Side-chain edits in a minibinder for a bacterial DNA-binding protein

The target was the single-stranded DNA-binding protein of Bifidobacterium pseudocatenulatum.

Target sequence: MRIEASGYAGGPAEHDGGKPTLSIGVNQGYWSKTENKWVDQGTVWLRITPRTPKAQKELDYARRGSIVHVTGELTIRTYERRDGGKGVSYDVYADSVSYGHAQTNEPTMKGSSSC

Starting binder: DTYRVEFALENPNNYLRFYFDMSAETVRALDRASDDELAALFASALRKQFREDSGREPDEDEEEAISSGARLLVSMYRAAEISSTAYVRVERAQ

Nothing was tested at the bench, so all structures and effects on binding are computed predictions.

The first variant, F18L, ranked better than the starting binder. On the binder's second strand, leucine kept the phenylalanine's contacts with target M1 and I3 but no longer reached L74. The binder's second helix lost contacts with target M1 and I76, while its third helix gained some with I76 and T78, suggesting that the smaller side chain let the binder settle differently. This became the working design.

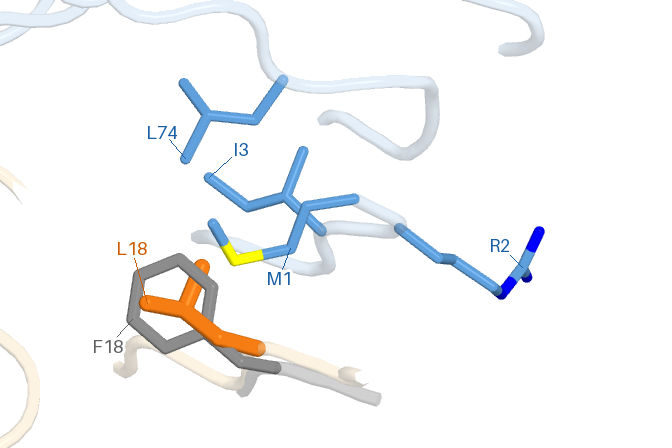
F18L beside target M1, R2, I3 and L74, with the old side chain gray, the new one orange and target residues blue. Dashes in these pictures mark polar contacts in a single prediction; the text goes by what most predictions agree on, which may be fewer bonds.

L16Y/E64N produced a large predicted loss and was discarded. On the second strand, L16 had rested against target I3, whereas the bulkier tyrosine lay against A5, V26 and Q28 and hydrogen-bonded to Q28. On the third helix, asparagine gave up the glutamate's contact with target T78. Either edit could have been responsible.

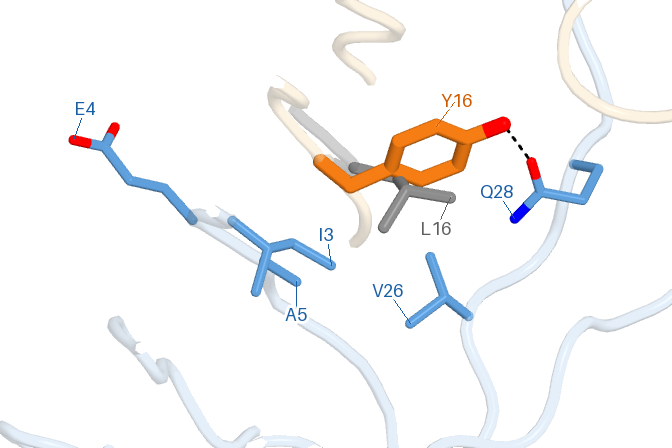
L16Y with target I3, E4, A5, V26 and Q28.

N14S/I82V was superior by the score and became the working design. Serine on the second strand preserved a hydrogen bond to the backbone of target N27, though it shed contacts with Y8 and V26. Valine on the third helix retained the packing against target Y30 and the backbone bond to K33, and also touched T34.

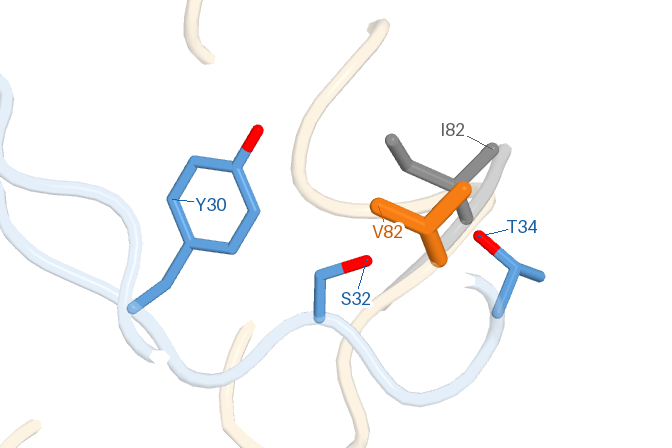
I82V with target Y30, S32 and T34.

Y15V left the ranking about level and was not kept. Valine lost the tyrosine's packing on target E4 and A5 and its hydrogen bond to H69, but still paired with the backbone of S6. That strand pairing probably mattered more than the ring.

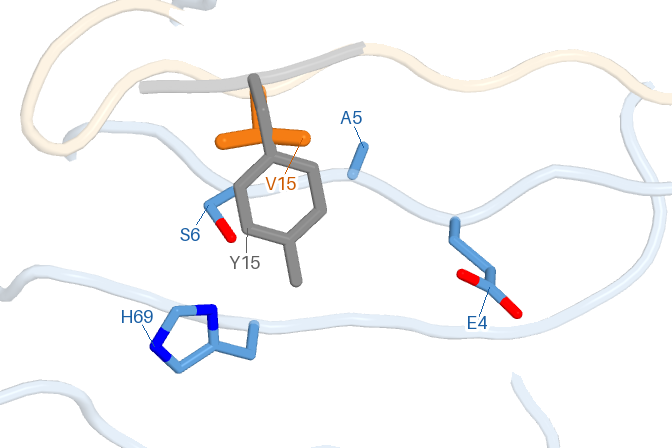
Y15V with target E4, A5, S6 and H69.

With L9F/N11W, both on the binder's first strand, the modelled interaction got weaker. Phenylalanine touched target Q28 but lost the leucine's contact with Y30. Tryptophan spread over target N27, G29 and W38 at the expense of the asparagine's hydrogen bond to the G29 backbone. The pair was dropped.

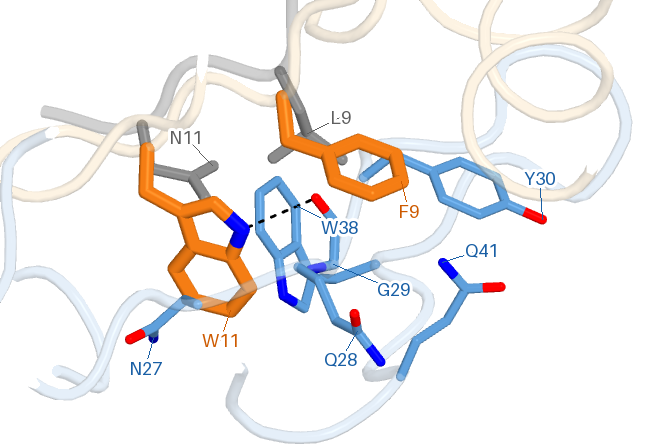
N11W and L9F with target N27, Q28, G29, Y30, W38 and Q41.

Q49I made little predicted difference and was set aside. Glutamine on the second helix had only grazed target M1, and isoleucine packed against it. However, binder A65 and S68 lost contacts with target R77, V88 and Y90, which may have offset the added hydrophobic packing.

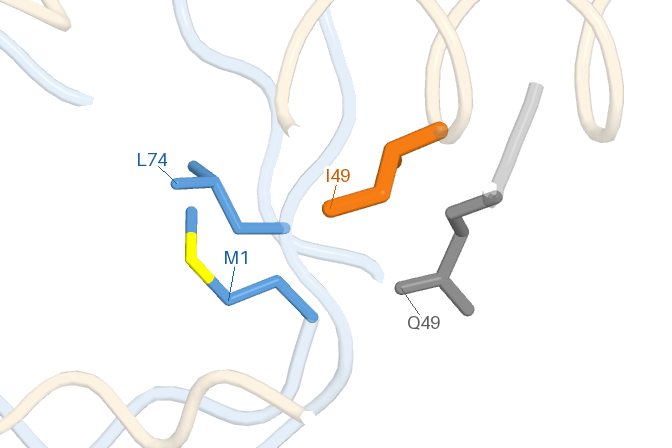
Q49I with target M1 and L74.

S14D scored much like the working design, which stayed in place. Aspartate maintained the hydrogen bond to the target's N27 backbone and added packing against Y8 and N27, with no evident benefit.

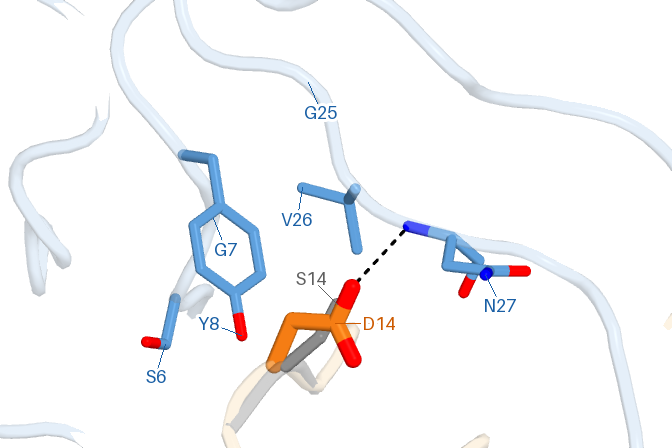
S14D with target S6, G7, Y8, G25, V26 and N27.

The reversion S14N also ranked about the same, and serine was retained. Asparagine recovered its contacts with target Y8 and V26 and made the same bond to N27. Since this position tolerated either residue, the earlier gain from N14S/I82V probably came from the valine.

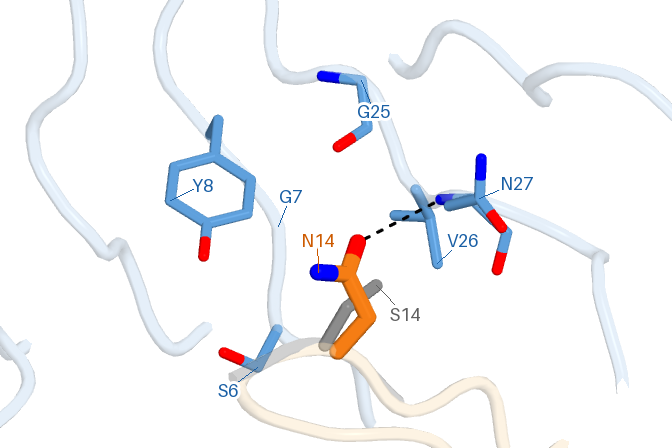
S14N with target S6, G7, Y8, G25, V26 and N27.

S68M made the binder less likely to bind, by the model, and was rejected. Serine on the third helix had touched target V88 and hydrogen-bonded to Y90. Methionine kept only the V88 contact, suggesting that a small hydroxyl suited this spot better than a long nonpolar chain.

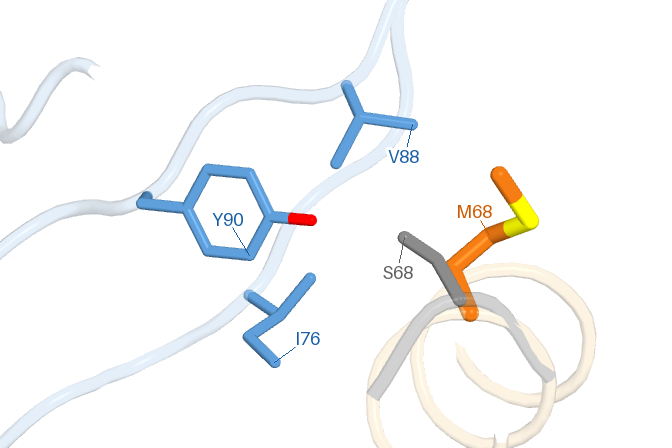
S68M with target I76, V88 and Y90.

For N13G/Y15V, the prediction was essentially unchanged. Glycine, in the loop before the second strand, removed the asparagine's packing and hydrogen bond with target Y8, while valine again held on to S6 alone. Both original side chains appeared dispensable, but neither edit was adopted.

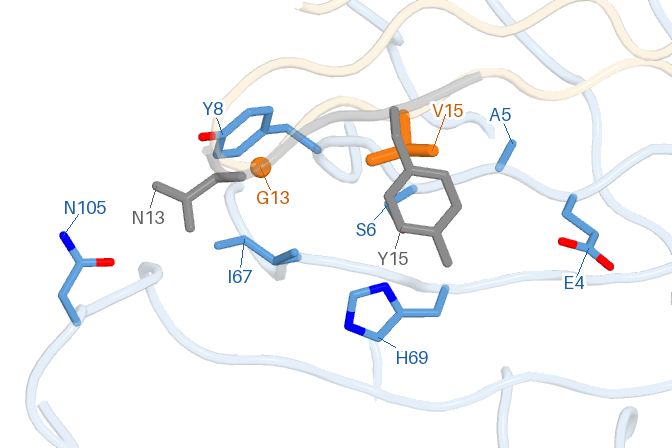
Y15V and N13G with target E4, A5, S6, Y8, I67, H69 and N105.

Y19F/Q49K brought a predicted gain and was carried forward. On the second strand, phenylalanine lost the tyrosine's hydrogen bond to target E4 but preserved the backbone pairing with R2 and the packing on R2 and E4. Lysine made only glancing contact with target M1 and E73, though a positive charge near that glutamate may have helped. Binder N11 also gained contacts with target N27 and W38. The two edits' contributions could not be separated.

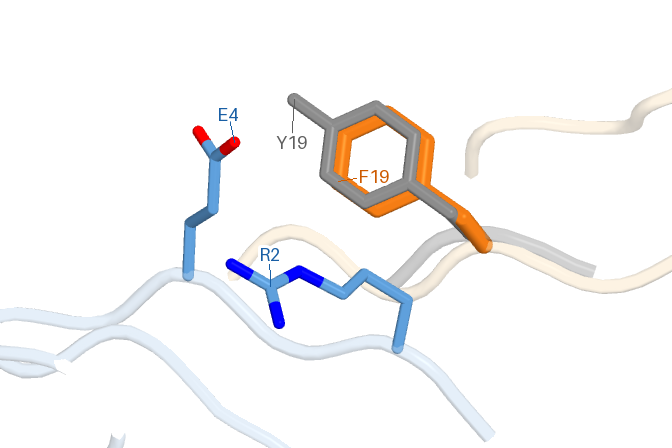
Y19F with target R2 and E4.

L9F by itself ranked worse, so leucine stayed. The ring lay against target V26, N27 and Q28 and again missed Y30, and binder N11 lost a hydrogen bond to N27. Both variants bearing F9 thus pointed to leucine as the better fit between target Q28 and Y30.

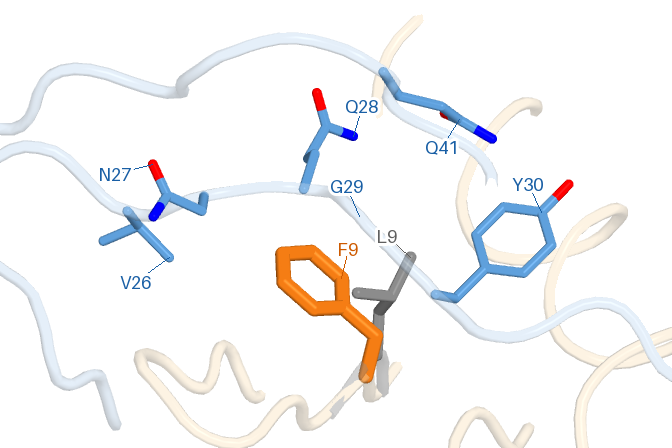
L9F with target V26, N27, Q28, G29, Y30 and Q41.

S14G/Y15I was inferior by the score and went no further. Glycine lost the serine's packing on target V26 and N27 and its bond to the N27 backbone. Isoleucine still paired with target S6 but lost E4, A5 and H69. Because valine had been tolerated at position 15, the flexible glycine was the likelier cause, although it was not tried alone.

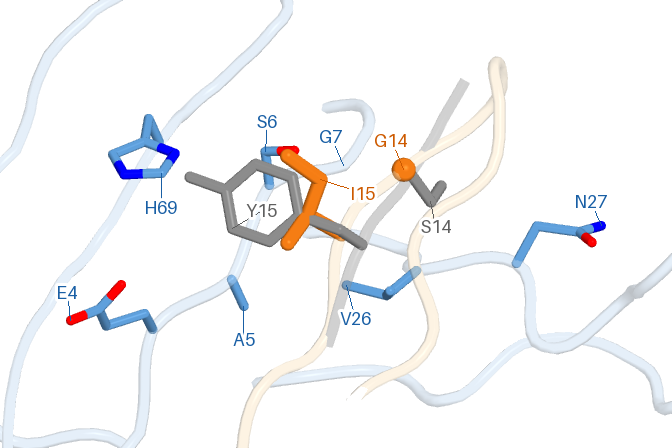
Y15I and S14G with target E4, A5, S6, G7, V26, N27 and H69.

A65G/S83D weakened the modelled interaction sharply and was abandoned. Removing the alanine's methyl group left little contact with target I76 and R77, and glycine also tends to destabilize helices. In the loop after the third helix, aspartate stayed against target Y30 but lost the serine's hydrogen bond to the W31 backbone. Both edits were plausible contributors.

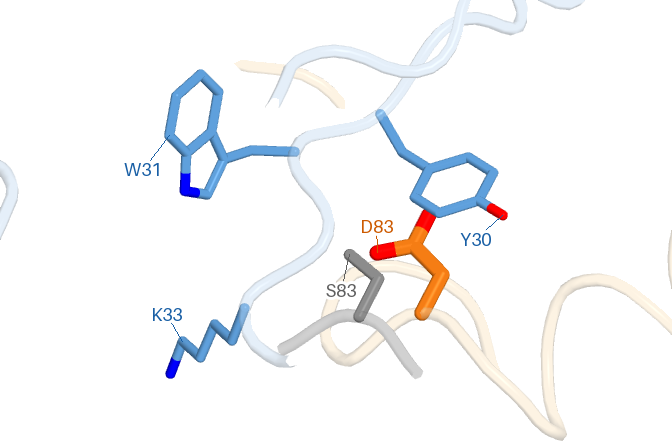
S83D with target Y30, W31 and K33.

K49S ranked far worse, and lysine was kept. Neither residue made firm contact with the target, so the local contacts did not explain the size of the loss. Serine did remove the positive charge near target E73, and binder L18, A65 and S68 lost packing on M1, R77 and V88, respectively. Since uncharged glutamine and isoleucine had ranked alike here, side-chain size may have mattered as well as charge.

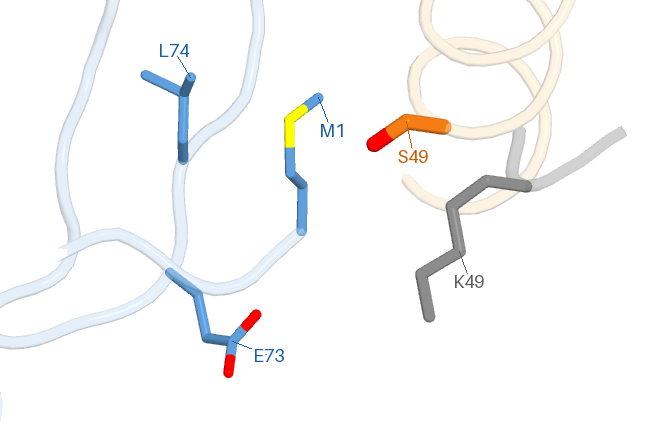
K49S with target M1, E73 and L74.

F19I gave neither a clear predicted gain nor a loss and was not taken up. Isoleucine gave up the ring's packing on target R2 and E4 but maintained the backbone bond to R2. As at position 15, the main chain seemed to do most of the work.

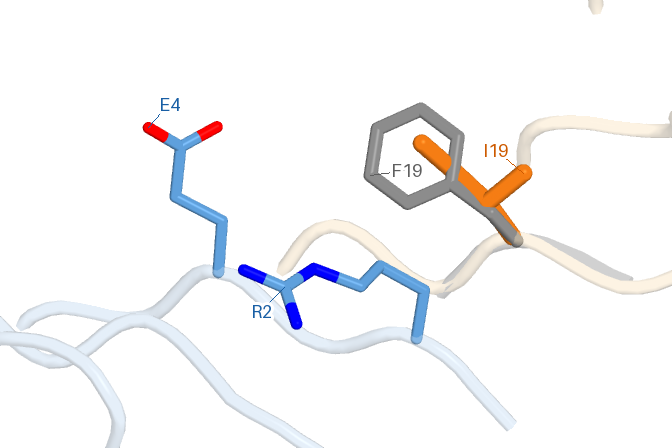
F19I with target R2 and E4.

F20L strengthened the modelled interaction and joined the working design. Leucine on the second strand scarcely reached target M1, where phenylalanine had packed. Binder L46 now contacted M1, and K49 formed a salt bridge with target E73. Less bulk apparently let the second helix approach, although this also brought binder D53 near the like-charged E73.

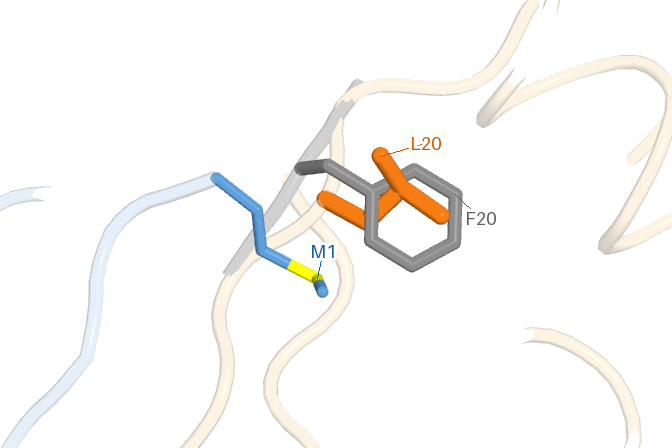
F20L with target M1.

N11Q/D53R led to a predicted loss and was not retained. Glutamine preserved the bonds to the backbones of target N27 and G29 but lost the one to the N27 side chain. Arginine removed the like-charge pairing with target E73 yet hardly touched it, and the salt bridge from binder K49 disappeared. Arginine may have disturbed the nearby lysine, but neither edit was isolated.

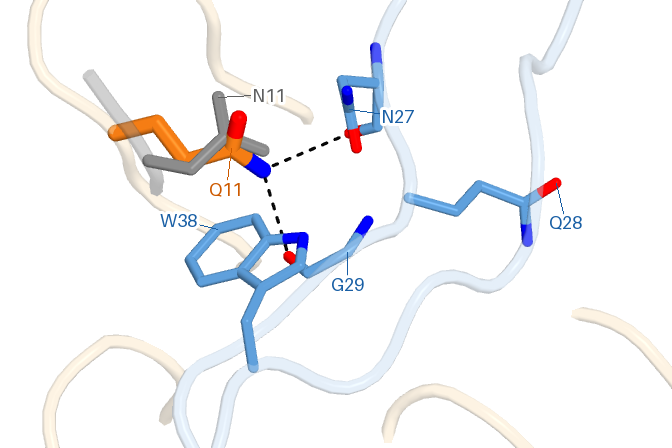
N11Q with target N27, Q28, G29 and W38.

E64I ranked about even with the working design and was left out. Isoleucine still packed on target T78 and replaced the salt bridge to K86 with simple contact, suggesting that this charge pair was not essential.

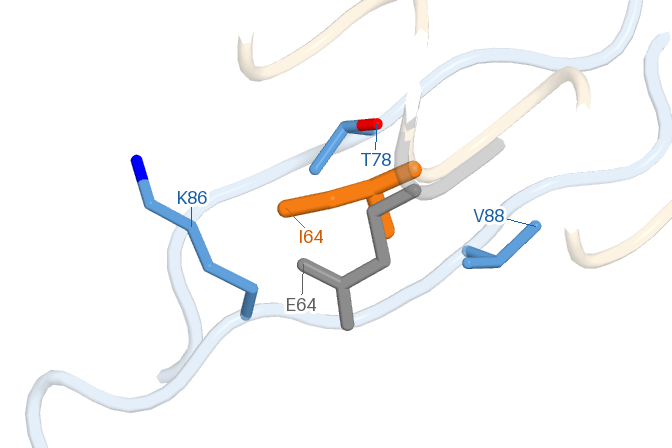
E64I with target T78, K86 and V88.

The best design combined N14S, F18L, F19 in place of Y19 (Y19F), F20L, Q49K and I82V. It ranked far better than the start, and its interface was predicted with confidence.

Final binder: DTYRVEFALENPNSYLRLFLDMSAETVRALDRASDDELAALFASALRKKFREDSGREPDEDEEEAISSGARLLVSMYRAAEVSSTAYVRVERAQ

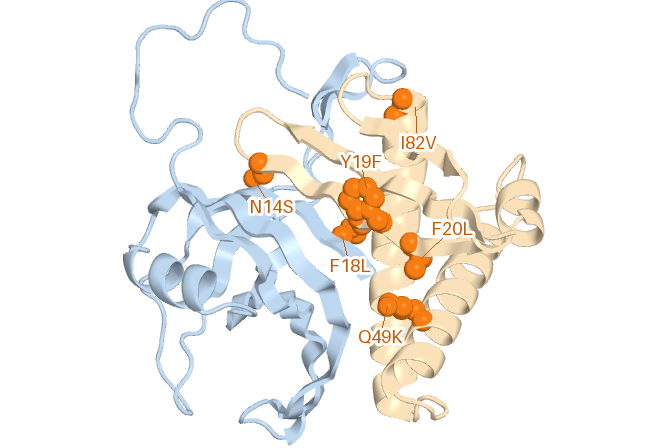
The final complex, with the target pale blue, the binder pale orange and side chains that differ from the start as orange spheres.

The predictions favor a binder whose second strand pairs with the backbone of target R2, E4 and S6, with R17 also forming a salt bridge to E4. Binder positions 15 and 19 tolerate branched aliphatic residues in place of rings, while 18 and 20, near target M1, do better with leucine than phenylalanine. Beside the target's stretch from N27 to T34, they favor leucine at binder position 9, asparagine at 11, a small polar residue at 14 that can bond to N27, valine at 82 and serine at 83. Elsewhere they favor K49 facing target E73, A65 against I76 and R77, and S68 bonding to Y90.

The edits to avoid, by the model, are phenylalanine at binder position 9, serine at 49 and methionine at 68. Aromatic residues at 11 or 16, glycine at 14 or 65, and the edits N11Q, D53R, E64N and S83D are also suspect, though each lost ground only as part of a pair.